# Engineering a nanobody against chorismate mutase

The target is a chorismate mutase from a Spirochaetales bacterium.

Target sequence: MESRVVAIRGAIQIAEDSCTAIGEATGRLFHAICMANTLLEEEMISIMFSLTPDLKSMNPATALRRNYPSIMVPLFCTQEAVIEGMLPRTIRVIIHCYSTREEIKHIYLDGAATLRRDLENNYS

Starting nanobody: QVQLQESGGGLVQAGGSLRLSCAASGSIPSKYAMTWYRQAPGKQREWVATMNSDGRTSYASSVEGRFTLSRDNAKNTVYLQMNSLKPEDTAVYYCNLLDRNGQYWGQGTQVTVSS

Structure prediction before any mutation:
């Protein structure tokens, strides 16, 4: 099997802007991605988060590193642009990793499931 | 090809302790992660703690400082020591073995924490 670089996307919507909610949601999202894709940490290249602007209490990269204090994977986080109609209170992630699997599973939890329907739509 | 058996669940009063075991048998892969999940009635299954393939551990924020993973490599067993238990910890606890090509689940063990 030939190993290749892939990108796995995920998102989760949370109920409130708090350190606890962001921490729990970040963990849930990260582990759901790992389970669905049988992804070990040593296969990961980078983990990049984004937050909608209404989430200010905690950086999800910090939350992940708190749970994984010896994590070797580079972490980064950015704020999403403010766009009218955007889904509020949403954490998104992209994990770049090596994979030999033919199918990659993107993970959309709680209110972020509406983003999955957008991915299945033809934008052209 | 891999079988997982959880044990150590039971009924305990708040503030008490339990130690869960997850024993792996069969064709155990050379690199894998062992993860504990839990599911309370009416709730989604949630991540609790992971021991990575190189032995590093990680914990959900709700259990950090109270739960500790350890491993006995000779027995292919991962332990979850649960201290300072709270009623919110009441759930069925499942262990999961994840490798590059697949994952395996145990049948679960019930943990009940009474107030």

The site spans helices and loops of the target. It includes nonpolar Met35, Leu39 and Leu40, polar Thr38 and Asn67, aromatic Tyr68, and an acidic run from Glu41 to Glu43.

All structures and binding outcomes here are computed predictions, not measurements. Numbering is sequential along each chain, without an antibody scheme. Each step mutates the incumbent, the best nanobody so far.

## Step 1: Arg100Asn

Arg100 lies in CDR3, the third binding loop. Its contacts are unknown because the starting nanobody has no reliable pose. The variant is predicted to bind less tightly than the incumbent. Its pose is also uncertain, so contacts cannot explain the result.

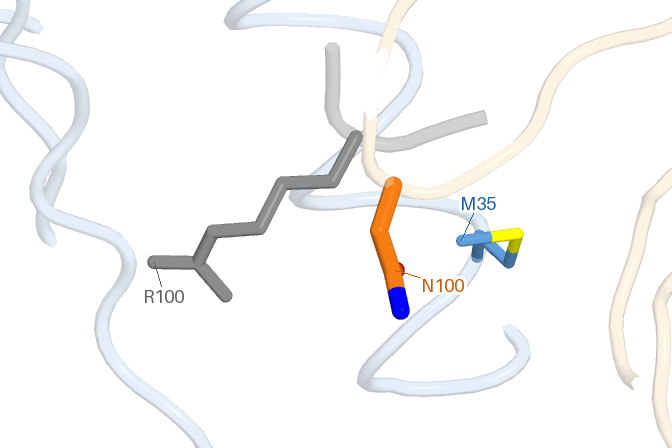
Arg100Asn near target Met35, with the old binder laid onto the new pose (old side chain gray, new orange, target blue). Dashes in these pictures mark polar contacts in a single prediction; the discussion ignores those that don't recur across predictions.

## Step 2: Ser53Gln

Ser53, in CDR2, has no known partner. The predicted effect of the longer glutamine on affinity is detrimental. The pose remains unresolved, as does the cause.

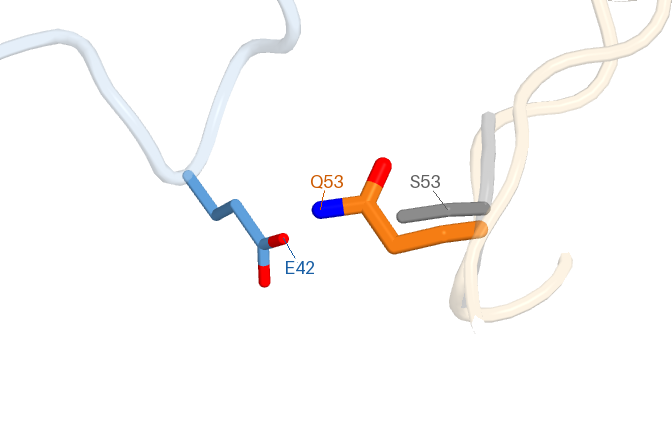
Ser53Gln with target Glu42.

## Step 3: Arg56Thr

Threonine replaces Arg56 of CDR2, whose contacts are likewise undefined. The modelled grip on the target loosens. A positive charge is gone, but no dependable pose links it to the result.

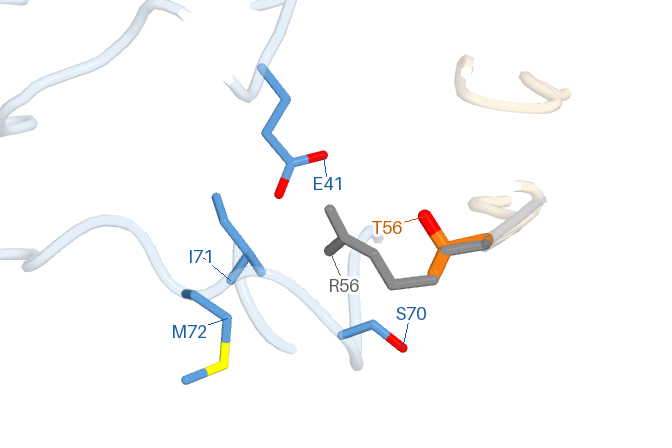
Arg56Thr with target Glu41, Ser70, Ile71 and Met72.

## Step 4: Ser53Tyr

Ser53 now gives way to an aromatic residue. According to the model, this likely diminishes binding. Both larger replacements fare worse than serine, though crowding cannot be established without a trustworthy pose.

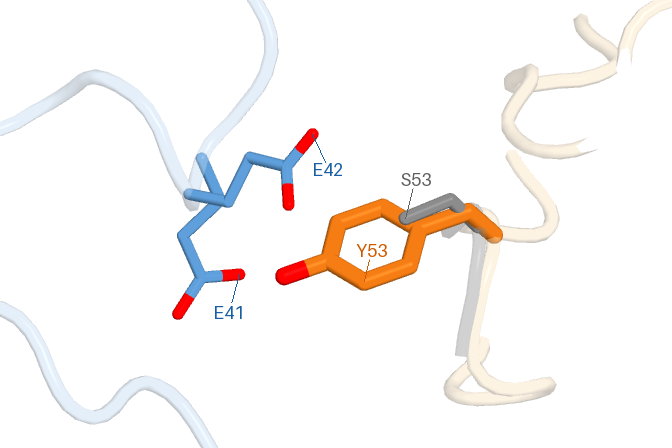
Ser53Tyr beside target Glu41 and Glu42.

## Step 5: Ser58Glu

Glutamate brings a negative charge to CDR2 in place of Ser58, which has no assigned contacts. This is a predicted loss for binding. The uncertain structure cannot separate the effects of size and charge.

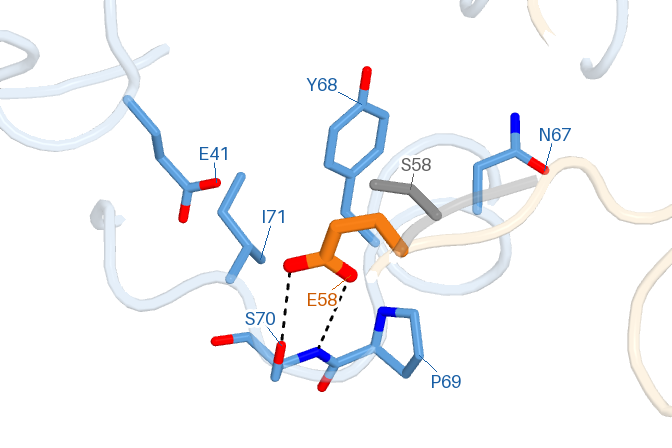
Ser58Glu with target Glu41 and Asn67 through Ile71.

## Step 6: Gly102Leu

Leucine replaces flexible Gly102 in CDR3, also without known partners. Against the incumbent, the computed outcome is a loss. No reliable pose explains it, and the starting sequence remains the incumbent.

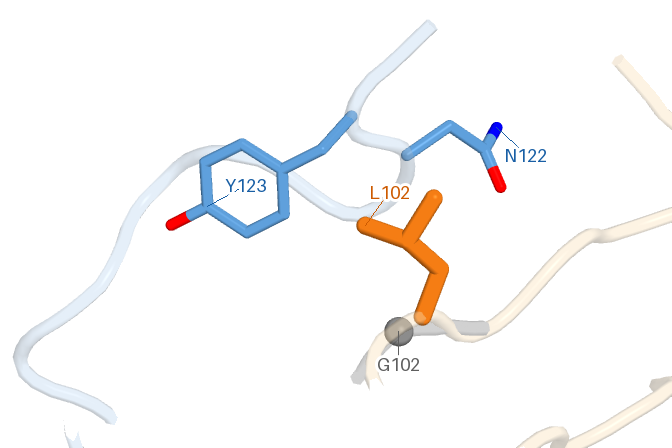
Gly102Leu near target Asn122 and Tyr123, with the old binder laid onto the new pose.

## Step 7: Asp99Asn

Asp99 in CDR3, its contacts undefined, becomes a neutral amide of similar shape. The variant is predicted to bind more tightly and becomes the incumbent.

A credible pose emerges, with a hydrogen bond from the backbone of Asn99 to target Thr38. That bond does not need the new side chain, so the benefit may come from a changed loop conformation or from less repulsion by the acidic site.

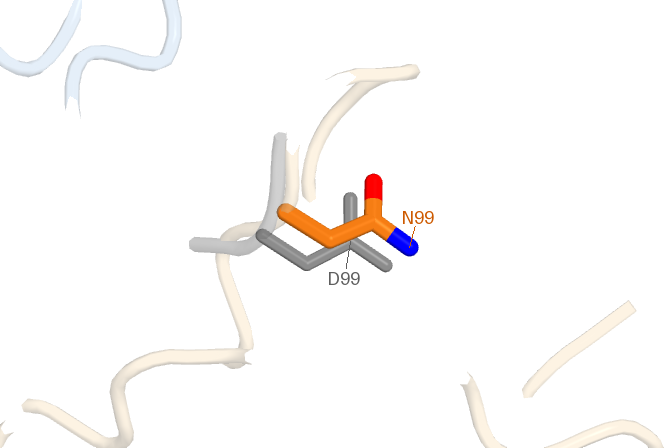
Asp99Asn, with no target residue near enough to draw.

## Step 8: Leu98Tyr

Leu98 in CDR3 rests against target Met35, Thr38 and Leu40. With tyrosine, the predicted grip tightens greatly, and Leu98Tyr/Asp99Asn becomes the incumbent.

Tyr98 keeps those partners, adds target Cys34 and Leu39, and hydrogen bonds to the Leu39 backbone. Its ring probably covers the nonpolar patch while its hydroxyl anchors it. Elsewhere, binder Asn52 and Arg56 gain hydrogen bonds to target Tyr68, binder Trp47 shifts from Tyr68 to target Gly27, and the backbone of binder Arg100 loses its bond to Thr38.

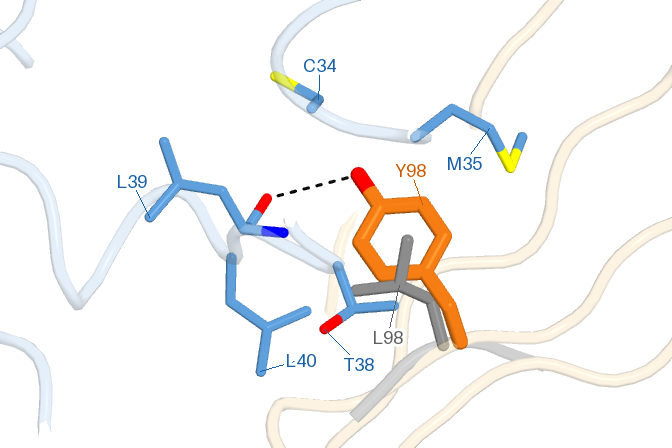
Leu98Tyr with target Cys34, Met35, Thr38, Leu39 and Leu40.

## Step 9: Tyr98Met

Flexible methionine replaces the tyrosine that covers this patch and bonds to target Leu39. The model indicates that binding likely diminishes.

Met98 touches only target Met35, Thr38 and Leu40, as leucine did, suggesting that hydrophobicity alone cannot replace the ring and hydroxyl. Binder Gln44 and Gln103 gain hydrogen bonds, while Ser53 and Arg56 lose them.

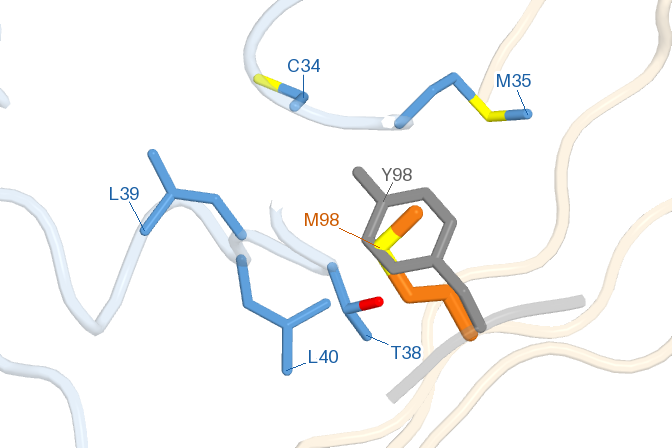
Tyr98Met with target Cys34, Met35, Thr38, Leu39 and Leu40.

## Step 10: Arg100Asn

In the present incumbent, Arg100 lies against target Glu43. Asparagine here is a large predicted loss for binding.

Asn100 only grazes target Thr38, Glu43, Thr100 and Arg101, and binder Arg56 loses its hydrogen bond to target Tyr68. Arginine's reach and positive charge probably suit the acidic surface better.

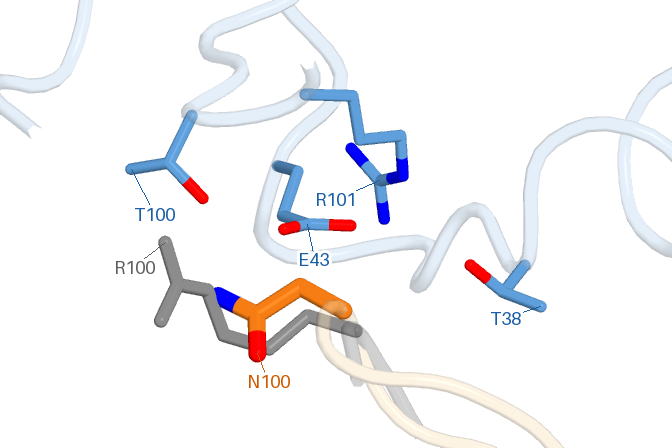
Arg100Asn with target Thr38, Glu43, Thr100 and Arg101.

## Step 11: Ser58Tyr

Ser58, which now touches target Tyr68, becomes tyrosine. Relative to the incumbent, the computed outcome is a large loss.

Tyr58 contacts target Asn67 and Tyr68, and binder Trp47 and Thr50 gain hydrogen bonds to target His31. However, the bonds from binder Arg56 to Tyr68 and from the binder's Tyr59 backbone to Asn67 disappear. The bulky ring may push CDR2 out of position.

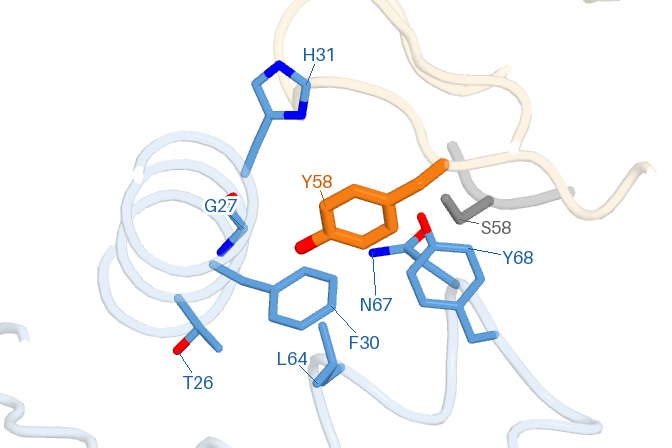
Ser58Tyr among target residues including His31, Leu64, Asn67 and Tyr68.

## Step 12: Arg100Tyr

Tyrosine replaces the arginine resting on target Glu43. This variant is predicted to bind far less tightly than the incumbent.

It cannot be placed reliably, so its contacts are unknown. That neither an amide nor a ring substitutes is consistent with a preference for a long, positive side chain.

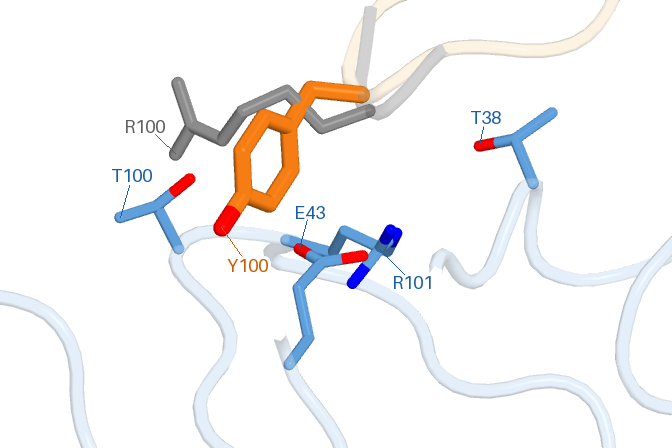
Arg100Tyr laid onto the earlier design's pose, with target Thr38, Glu43, Thr100 and Arg101.

## Step 13: Ser58Gly

Glycine removes the serine side chain that meets target Tyr68. The expected effect on affinity is beneficial, and Ser58Gly joins the incumbent.

Gly58 only brushes target Asn67 and Tyr68, but its neighbours rearrange. Tyr68 gains packing from binder Trp47 and a hydrogen bond from Thr50, while losing its bonds to Asn52 and Arg56. Trp47 leaves target Gly27, and binder Lys31 reaches target Glu42. Since glutamate and tyrosine both fare worse than serine, minimal bulk plausibly lets the surfaces settle together.

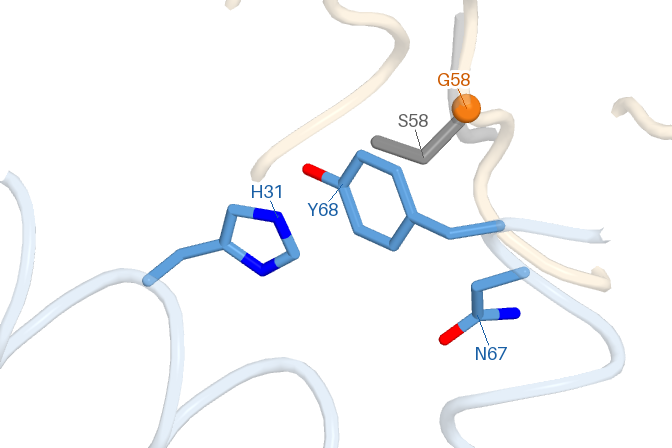
Ser58Gly with target His31, Asn67 and Tyr68.

## Step 14: Gly102Asn

Gly102 makes only glancing contact with target Thr38. With asparagine, the modelled grip loosens sharply.

The nanobody adopts a different pose, in which Asn102 has no persistent partner. Taken with the less certain leucine result, this suggests that CDR3 needs glycine's compactness or backbone freedom.

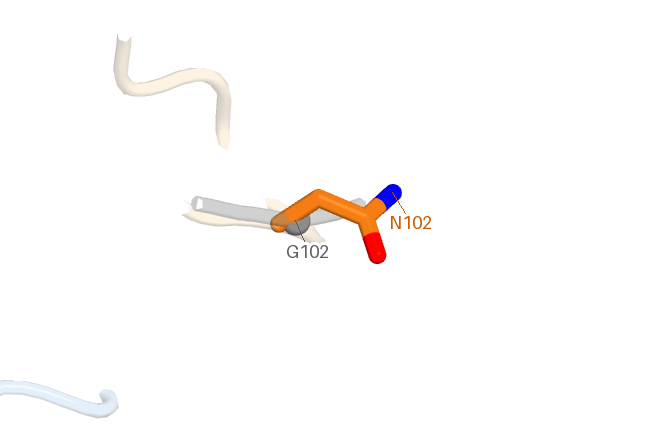
Gly102Asn, with the old binder laid onto the new pose and no target residue near enough to draw.

## Step 15: Thr57Tyr

Thr57 in CDR2 skims target Asn67, Tyr68 and Pro69. By the model's account, tyrosine likely weakens binding greatly.

The pose changes, and the Tyr57 backbone hydrogen bonds to target His31. The ring may not fit the earlier arrangement.

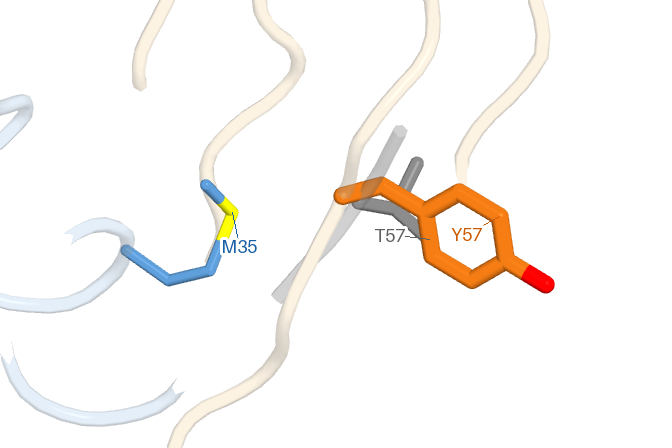
Thr57Tyr near target Met35, with the old binder laid onto the new pose.

## Step 16: Tyr98Leu

Tyr98 contacts target Met35, Thr38, Leu39 and Leu40 and bonds to the Leu39 backbone. Restoring leucine is a large predicted loss for binding.

Leu98 retains only Thr38 and Leu40. Binder Asn99 also loses its backbone bond to Thr38, and Arg100 its contact with target Glu43, so tyrosine appears to position the adjoining loop as well.

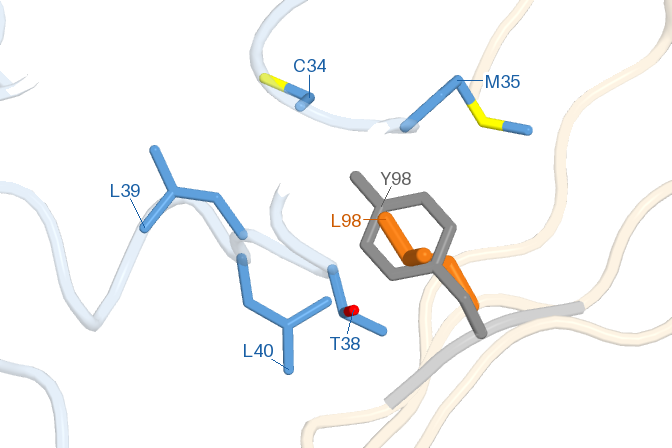
Tyr98Leu with target Cys34, Met35, Thr38, Leu39 and Leu40.

## Step 17: Tyr59Leu

Leucine replaces Tyr59 of CDR2, whose backbone hydrogen bonds to target Asn67. The predicted outcome is essentially a tie, and the incumbent keeps tyrosine.

Leu59 makes the same bonds. The swap probably matters little because the main chain supplies them.

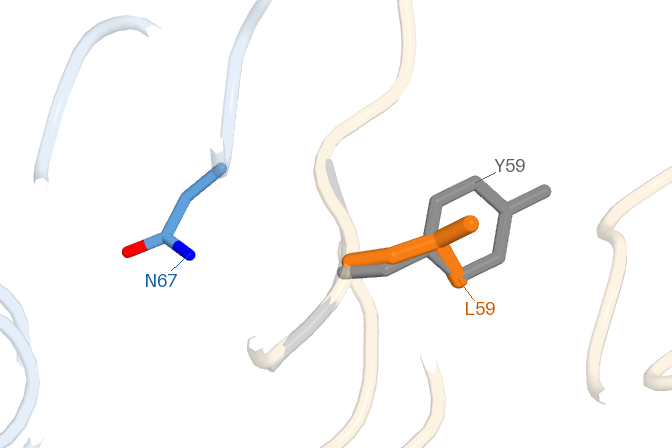
Tyr59Leu with target Asn67.

## Ser58Gly/Leu98Tyr/Asp99Asn

The best design carries these three mutations. It is predicted to bind far better than the starting nanobody, and its interface is modelled with confidence.

Final nanobody: QVQLQESGGGLVQAGGSLRLSCAASGSIPSKYAMTWYRQAPGKQREWVATMNSDGRTGYASSVEGRFTLSRDNAKNTVYLQMNSLKPEDTAVYYCNLYNRNGQYWGQGTQVTVSS

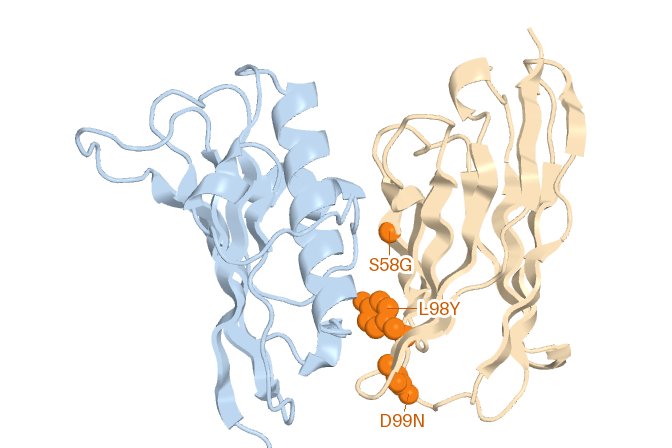
The final complex, with the target pale blue, the binder pale orange and the side chains that differ from the start as orange spheres.

## What the target wants from a binder

In CDR3, the predictions favor tyrosine at 98, covering target Met35, Thr38 and Leu40 while bonding to the Leu39 backbone. They prefer neutral asparagine to aspartate at 99, and long, positive arginine at 100 beside target Glu43. In CDR2, they favor glycine at 58, with binder Trp47 and Thr50 engaging target Tyr68. Position 59 holds target Asn67 through its backbone and accepts either tyrosine or leucine.

Other modelled contacts surround this core. Binder Lys31 and Arg56 form salt bridges with target Glu42 and Glu41, respectively, and binder Tyr37, Asn96 and Trp105 cluster on target Met35. Of these, only Arg56 is tested, and only before a reliable pose exists.

The predictions disfavor leucine or methionine at 98, neutral replacements for Arg100, and added bulk at 57, 58 or 102. More tentatively, they disfavor enlarging Ser53 or replacing Arg56. Where a small residue hardly meets this target, as at 57, 58 and 102, they favor keeping it small.